Substitutions in a nanobody designed against DsrE

The target was the bacterial sulfur reduction protein DsrE: MAKLVFISTHGPDDVERASLPWALATASLASGHEVHMYLQGPAVELLKKEDGAQGLHHEPFPALDELIELFLEAEGHLYGCAPCLQSRGLTQDDLLDGVKIVGGAAMVDQCLTADKVFTYA

The starting nanobody was: DVQLQASGGGSVQAGGSLRLSCVASQNLSSGFPIGWYRQVPGSQRERVALILGDKLYYAGSVEGRFTISRDNAKNSIYLQMNNLKPEDSAVYYCRAIDLMDYWGQGTQVTVSS

Folding the sequences together gives this model.
């Protein structure tokens, strides 16, 4: 078991690129690793309960809402960039259950204690 | 590419049993989410059962009646369906997710009352 951190910056703006970290994170969870997914920039839109990832699908990847559901079912850890959410008017009540809203210090600490960090620009 | 071939469907009366099989062209390691979905015409596919690592998930409507299992030596997964109901009638698809989606061709299950 390893601790893996994923940093993702795409959402509705680029569905193909958005899908990449979720697909690899799902494989990581299925392999028995501890996975932390940090969403920054437009990616935070995927965290919304309503109209977040619904309908976002770049074949042949699974639909994004489905990948996120699998991630959460497998006990993945999900984080949203606090200033990115704030600038979009999103609060905890707008987000999927279990999302942690975090600042940069918490993100850096998680990266420093990870076995591997995967970044997706 | 992962290729999946589903089989074992058929017609059965309510209360009966069927066992679905899905054979993959590649090793079905624990690194792929693997499961069964079903679709009634005019509806979306719905998840029936899923293996994700060491975890098993079932739809509430089938829990206690269906059992998903795997045999890695045969590159196969199975769905044992007991106490079948007419509501279980659908095309059943096996699915593997290896970064991308891979779907079997489907096998028809028809349950008559």
């Amino acid at each position: 078991m390893a601790k893996l951190v994923f940093i993702s910056t795409h959402g509705p703006d680029d569905v193909e690129r958005a899908s990449l970290p979720w697909a690899l994170a799902t494989a990581s969870l299925a392999s028995g690793h501890e996975v932390h997914m940090y969403l920054q920039g437009p990616a935070v839109e995927l965290l919304k309960k309503e109209d977040g990832a619904q309908g976002l699908h770049h074949e042949p990847f699974p639909a994004l809402d489905e990948l996120i559901e699998l991630f959460l079912e497998a006990e993945g850890h999900l984080y949203g960039c606090a200033p990115c959410l704030q600038s979009r008017g999103l609060t905890q009540d707008d987000l999927l259950d279990g999302v942690k809203i975090v600042g940069g210090a918490a993100m850096v600490d998680q990266c420093l204690t990870a076995d591997k960090v995967f970044t997706y620009a | 590419d992962v290729q999946l071939q589903a089989s074992g469907g058929g017609s059965v009366q309510a209360g009966g049993s069927l066992r679905l099989s899905c054979v993959a062209s590649q090793n079905l390691s624990s690194g792929f989410p693997i499961g069964w979905y079903r679709q009634v015409p005019g509806s979306q596919r719905e998840r029936v059962a899923l293996i994700l690592g060491d975890k098993l998930y079932y739809a509430g409507s089938v829990e206690g009646r269906f059992t998903i299992s795997r045999d890695n030596a045969k590159n196969s997964i199975y769905l044992q369906m007991n106490n079948l109901k007419p509501e279980d009638s659908a095309v059943y698809y096996c699915r593997a997710i290896d970064l991308m989606d891979y779907w079997g061709q489907g096998t028809q299950v028809t349950v008559s009352s």

All structures and binding effects here were predicted rather than measured, so experiments might show something different.

The first mutant carried D101K in the binder's CDR3 loop, where Asp101 made a backbone-to-backbone hydrogen bond with target Pro60 and rested against target Pro62. Compared with the starting design, it ranked far lower for predicted binding. No reliable bound structure emerged, so the contacts could not show why the charge reversal was so costly. Asp101 stayed.

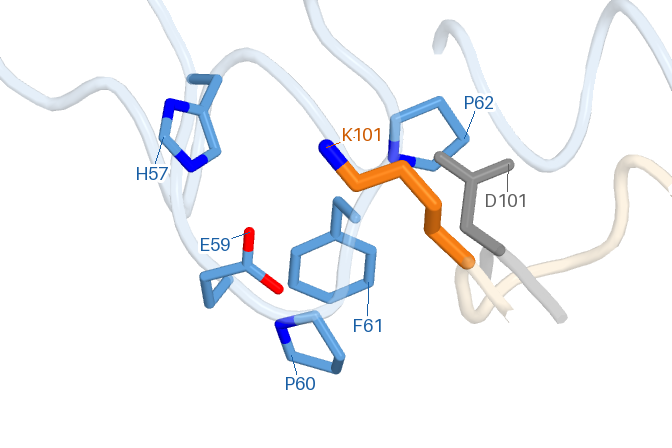
D101K near target His57, Glu59, Pro60, Phe61 and Pro62, with the old side chain gray, the new one orange and target residues blue. The close-ups each come from a single predicted structure, whose polar contacts are dashed; the description keeps to bonds found in a majority of the models.

The next mutant paired G31H in CDR1 with D101G. Binder Gly31 had only grazed target Ala27, Ala30 and Ser31, while Asp101 held the target loop at Pro60 and Pro62. In the model, this looked like a far worse binder than the start and was dropped. His31 leaned on target Ser31, and Gly101 kept the backbone hydrogen bond but lost Pro62. Binder Pro33 also left target Thr26. Crowding in CDR1 or a floppier CDR3 could have been responsible.

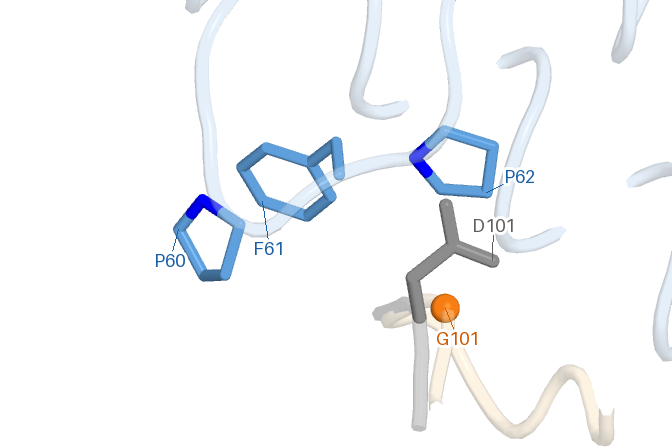
D101G beside target Pro60, Phe61 and Pro62.

R95W and I97Q changed two CDR3 residues: Arg95, which formed a salt bridge with target Glu66, and Ile97, which lay against target Pro62. Predicted binding fell sharply from the start, and neither was kept. Trp95 traded the salt bridge for contact with target Leu70, while Gln97 kept Pro62 and hydrogen-bonded to target Thr26. Other contacts came and went, with Asp101 losing its bond to target Pro60. The new interactions apparently could not repay those losses.

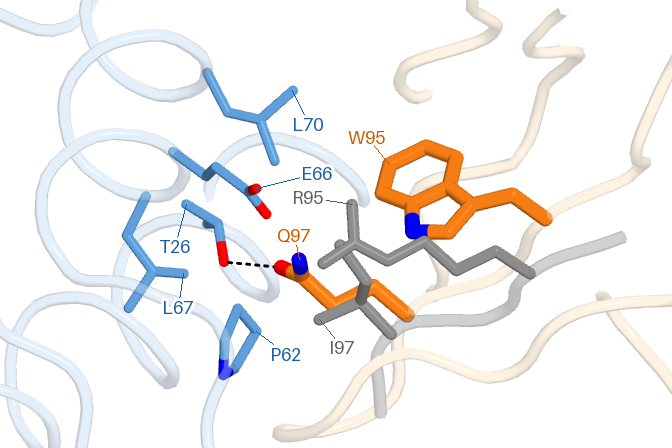
I97Q and R95W with target Thr26, Pro62, Glu66, Leu67 and Leu70.

S30W came with M100D. Binder Ser30 in CDR1 brushed target Ala30 and Ser31, and Met100 in CDR3 covered target Pro60 and Phe61. The target was predicted to find this mutant a looser partner than the start, so it was set aside. Trp30 found no lasting contact, and Asp100 touched only Pro60. Placing a carboxylate against a nonpolar loop may have been costly, though the tryptophan could also have contributed.

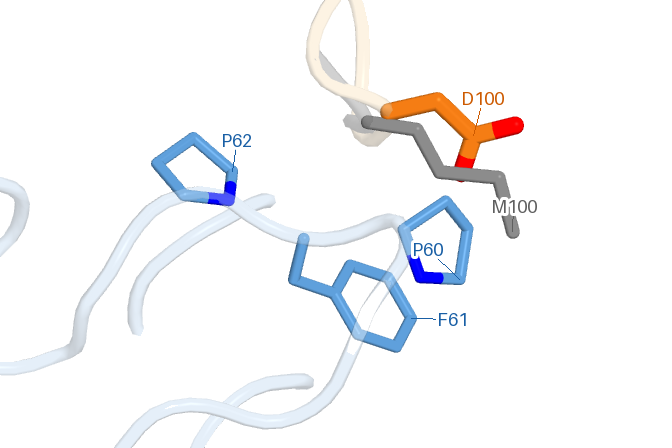
M100D beside target Pro60, Phe61 and Pro62.

G31L put a leucine where the binder's glycine skimmed the target helix at Ala27, Ala30 and Ser31. Carrying it, the binder was expected to attach far less firmly than the start, and glycine remained. Leu31 never settled on the target. Despite some new packing elsewhere, binder Tyr57 lost its hydrogen bond to target Glu73 and Met100 left target Phe61. This position may need glycine's small size or its backbone freedom.

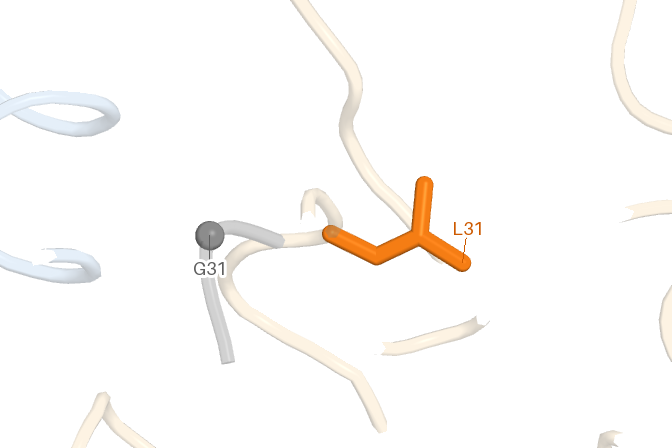
G31L, with the old binder laid onto the new pose and no target residue close enough to draw.

L99M replaced the CDR3 leucine that sat on target Ala23 and Leu24. Against the starting design, it ranked about equally for predicted binding, so leucine stayed. Met99 kept both contacts and also reached target Phe61. One hydrophobic side chain seemed to serve this patch about as well as the other.

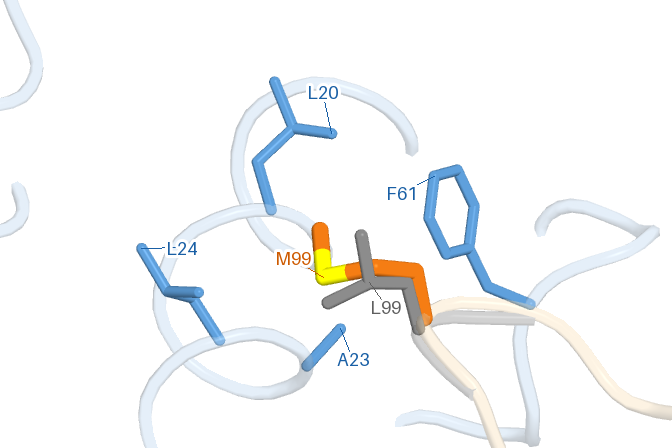
L99M among target Leu20, Ala23, Leu24 and Phe61.

G31I and R95L altered both the binder glycine beside the target helix and the arginine paired with target Glu66. The prediction made this look like a much worse binder than the start, and it was discarded. The model could not place it on the target with confidence. Bulk at position 31 and removal of the salt bridge were both plausible causes.

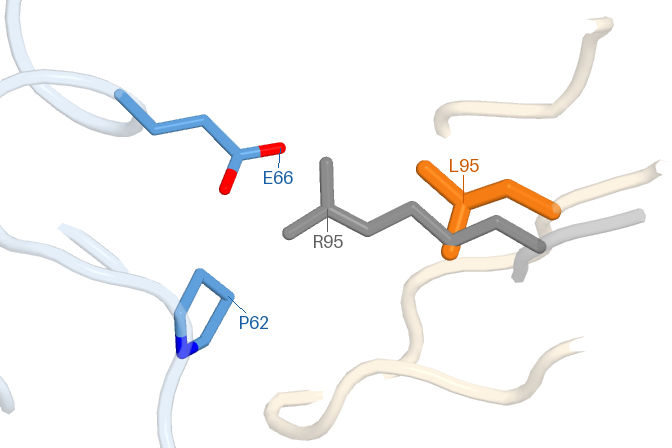
R95L near target Pro62 and Glu66.

Another mutant combined P33V in CDR1 with L52F in CDR2. Binder Pro33 touched target Thr26 and Ala30, and Leu52 touched target Ala30, Leu70 and Ala74. Computed binding increased over the start, making this the best design so far. Phe52 kept leucine's partners and added target Thr26 and Leu29, while Val33 made only glancing contact and Met100 lost target Phe61. The ring may have covered the helical surface better, or removing proline may have relaxed CDR1. Both substitutions were carried forward.

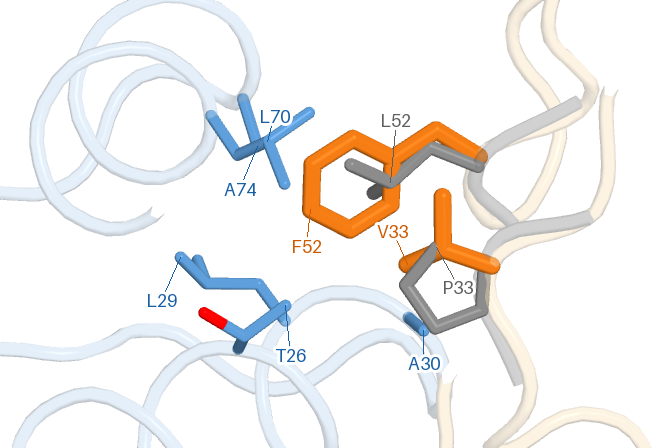
L52F and P33V with target Thr26, Leu29, Ala30, Leu70 and Ala74.

K55R and L99F followed. In CDR2, Lys55 formed a salt bridge with target Glu75, while in CDR3 Leu99 still sat on target Ala23 and Leu24. As a partner for the target, the mutant was predicted to be essentially unchanged from the best design so far, and it was not adopted. Arg55 kept the bridge, touched target Ala74 and hydrogen-bonded to its backbone. Phe99 added target Leu20 and Phe61. The original residues may already have supplied what mattered, a positive charge and a nonpolar surface.

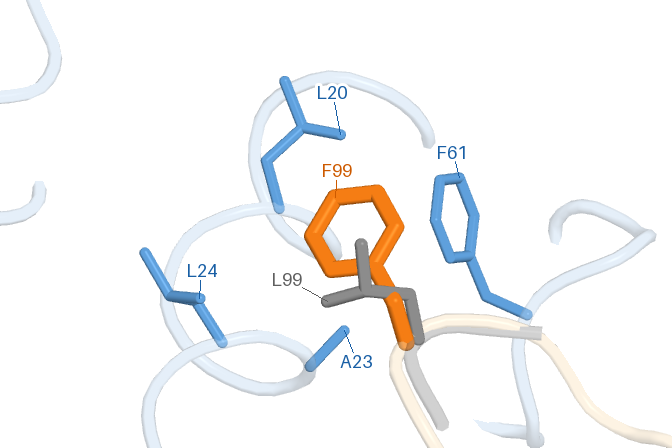
L99F among target Leu20, Ala23, Leu24 and Phe61.

F52Y added a hydroxyl to the binder ring lying across target Thr26, Leu29, Ala30, Leu70 and Ala74. With it, the binder was expected to attach about as firmly as the best design so far, so Phe52 stayed. Tyr52 preserved the packing and hydrogen-bonded to the backbone of Leu70. That bond perhaps only repaid the cost of taking the hydroxyl out of water.

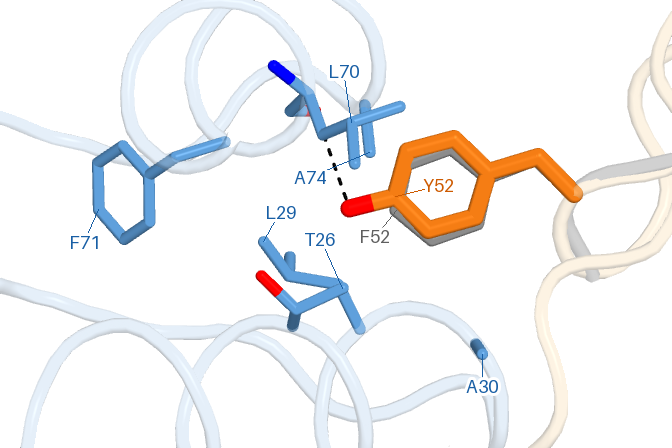
F52Y with target Thr26, Leu29, Ala30, Leu70, Phe71 and Ala74.

G31L was then combined with I97A, replacing the binder glycine near target Ala27, Ala30 and Ser31 and the isoleucine on target Pro62. Set against the best design so far, the mutant ranked far lower for modelled binding and was dropped. Neither new residue held a steady contact. Binder Phe32 moved onto target Ala27 and Ala30, while Lys55 and Tyr57 lost their hold on target Glu75 and Glu73. As with G31L alone, a disturbance in CDR1 seemed to spread to CDR2, although trimming Ile97 may have added to the damage.

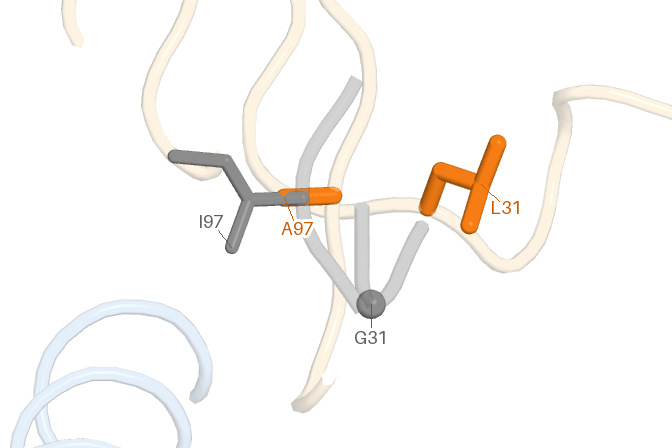
G31L and I97A, with the old binder overlaid on the new pose and no target residue near enough to show.

M100A shortened the CDR3 methionine, which by now touched only target Pro60. In the model it looked like a better binder than the best design so far, and it took over that role. Ala100 still rested on Pro60. Methionine's long side chain was apparently unnecessary there, but the unchanged contact did not explain the gain.

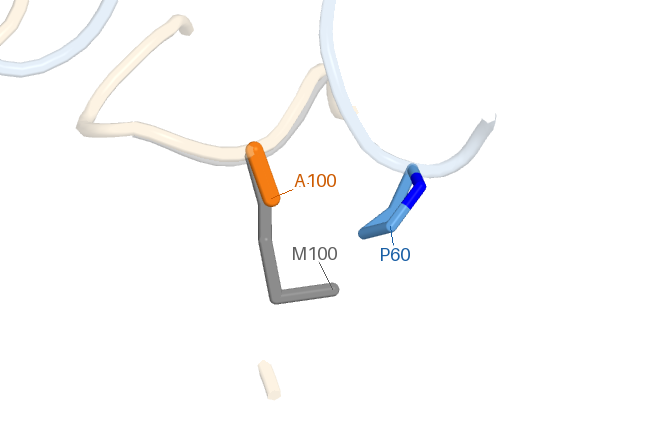
M100A beside target Pro60.

Y57F was paired with D98F. Tyr57 in CDR2 hydrogen-bonded to the backbone of target Glu73, and Asp98 in CDR3 scarcely reached target Ala27. Predicted binding rose above the best design so far, and both substitutions were kept. Phe57 packed against Glu73 without the hydrogen bond, Phe98 settled on Ala27, and binder Lys55 gained packing with target Ala74 and Glu75. Replacing a charge with a ring beside a nonpolar alanine was a plausible benefit, but neither substitution was tested alone.

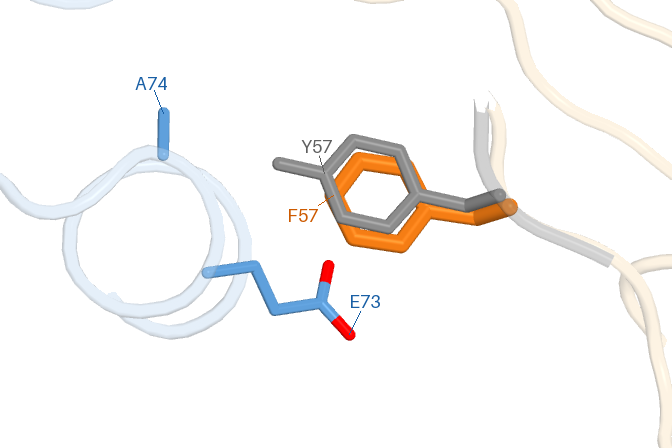
Y57F next to target Glu73 and Ala74.

R95S and L99I replaced the binder arginine bridging to target Glu66 and the leucine on target Ala23 and Leu24. The target was predicted to find this a far looser partner than the best design so far, and it went no further. Ile99 kept leucine's contacts and added target Phe61, but Ser95 made no stable contact. In the binder framework, Tyr37 gained a hydrogen bond to Glu66 and Arg47 a salt bridge to target Glu69. Since position 99 had tolerated other hydrophobic residues, losing Arg95 was the likelier cause.

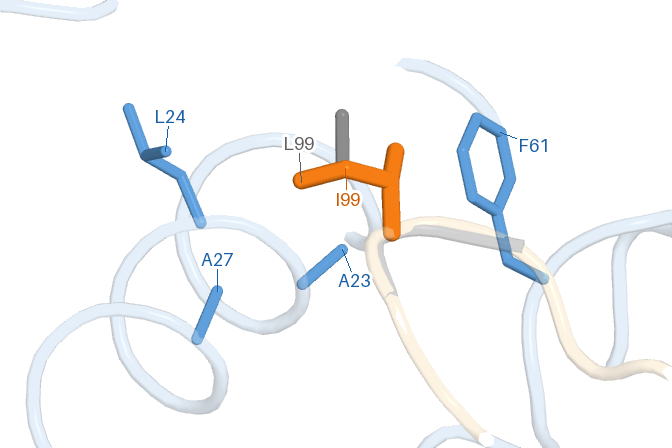
L99I among target Ala23, Leu24, Ala27 and Phe61.

F32M and A100K changed a CDR1 phenylalanine that grazed target Ala30 and the CDR3 alanine on target Pro60. Carrying both, the binder was expected to hold on about as firmly as the best design so far, and neither was retained. Met32 remained at the fringe, and Lys100 still touched Pro60. Unless the two effects cancelled, position 100 had room for a long side chain, so size alone probably did not explain alanine's earlier advantage.

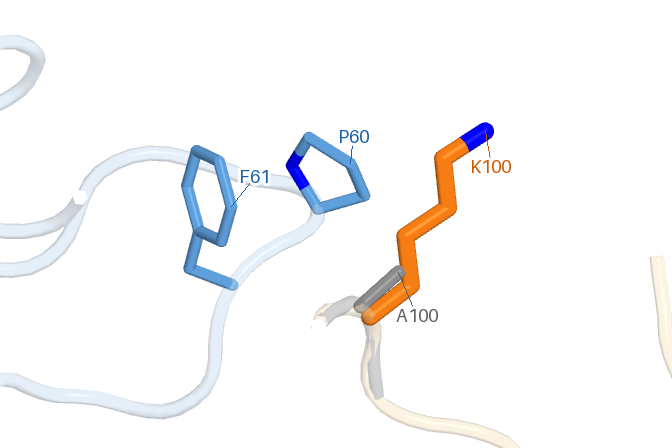
A100K beside target Pro60 and Phe61.

G53D came with D101T. Gly53 in CDR2 lightly touched target Ala30, and binder Asp101 held target Pro60 and Pro62 while sitting near the like charge of target Glu66. The mutant ranked below the best design so far for predicted binding and was set aside. Thr101 kept the loop contacts without the charge conflict. Asp53 pressed on Ala30, but binder Lys55 and Phe57 lost their packing on the target. The aspartate may have nudged CDR2 out of place, though a cost from threonine could not be excluded.

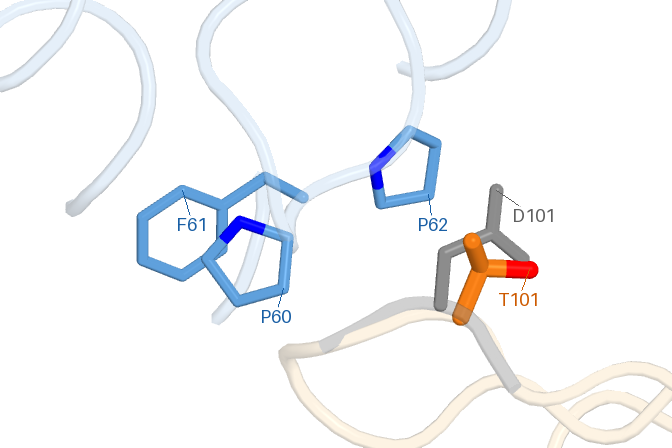
D101T beside target Pro60, Phe61 and Pro62.

S30A removed the hydroxyl from binder Ser30, which lay just within reach of target Ala30 and Ser31. The modelled mutant looked neither better nor worse than the best design so far, so serine stayed. The new alanine merely brushed target Ser31, suggesting that this peripheral hydroxyl contributed little.

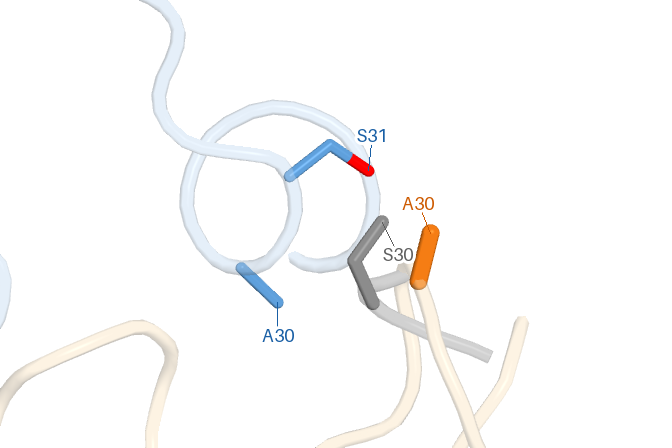
Binder S30A near target Ala30 and Ser31.

F52L restored leucine where the binder's ring spanned target Thr26, Leu29, Ala30, Leu70 and Ala74. Predicted binding showed little change from the best design so far, and Phe52 was retained. Leu52 gave up Thr26 and Leu29, so those contacts appeared dispensable. This hinted that P33V had mattered in the earlier pair, although the intervening substitutions could have changed what position 52 contributed.

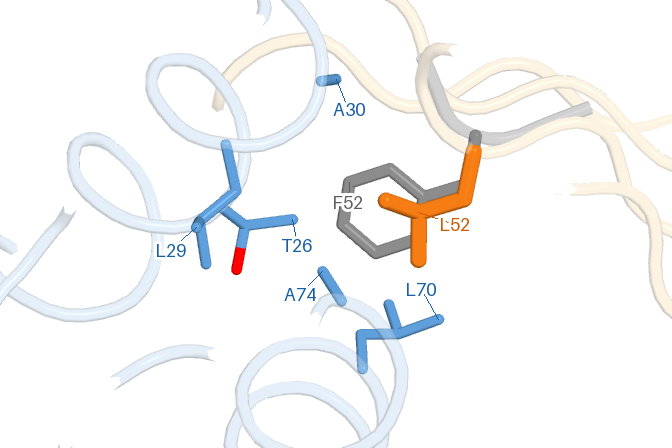
F52L with target Thr26, Leu29, Ala30, Leu70 and Ala74.

The best design overall carried P33V, L52F, Y57F, D98F and M100A. It had a confidently modelled interface and ranked far above the start for predicted binding.

Its sequence was: DVQLQASGGGSVQAGGSLRLSCVASQNLSSGFVIGWYRQVPGSQRERVALIFGDKLFYAGSVEGRFTISRDNAKNSIYLQMNNLKPEDSAVYYCRAIFLADYWGQGTQVTVSS

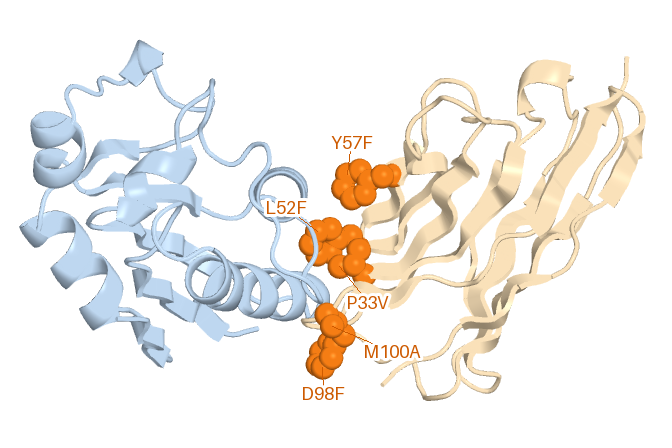
The whole final complex, with the target pale blue, the binder pale orange and side chains that differ from the start as orange spheres.

Taken together, the predictions favored a binder that laid nonpolar side chains on DsrE's helices and met its glutamates with positive charges. Binder position 52 accepted Leu, Phe or Tyr against target Ala30, Leu70 and Ala74, and position 99 accepted Leu, Met or Phe against target Ala23 and Leu24. Phenylalanines at 57 and 98 were favored as a pair, as was Val33 alongside Phe52. Binder Arg47, Lys55 and Arg95 paired with target Glu73, Glu75 and Glu66, respectively, and arginine also served at 55. Along the target loop from Pro60 to Pro62, the preferred binder residues were Ile97, Ala100 and Asp101 with its backbone hydrogen bond.

The predictions argued against bulky residues at binder Gly31 and lysine at 101. Every mutant that replaced Arg95 or Ile97, or put aspartate at 53 or 100, also fared worse, though always with a second substitution present. Extra contacts alone were a poor guide, since enlarging a side chain that already suited its patch often left predicted binding where it was.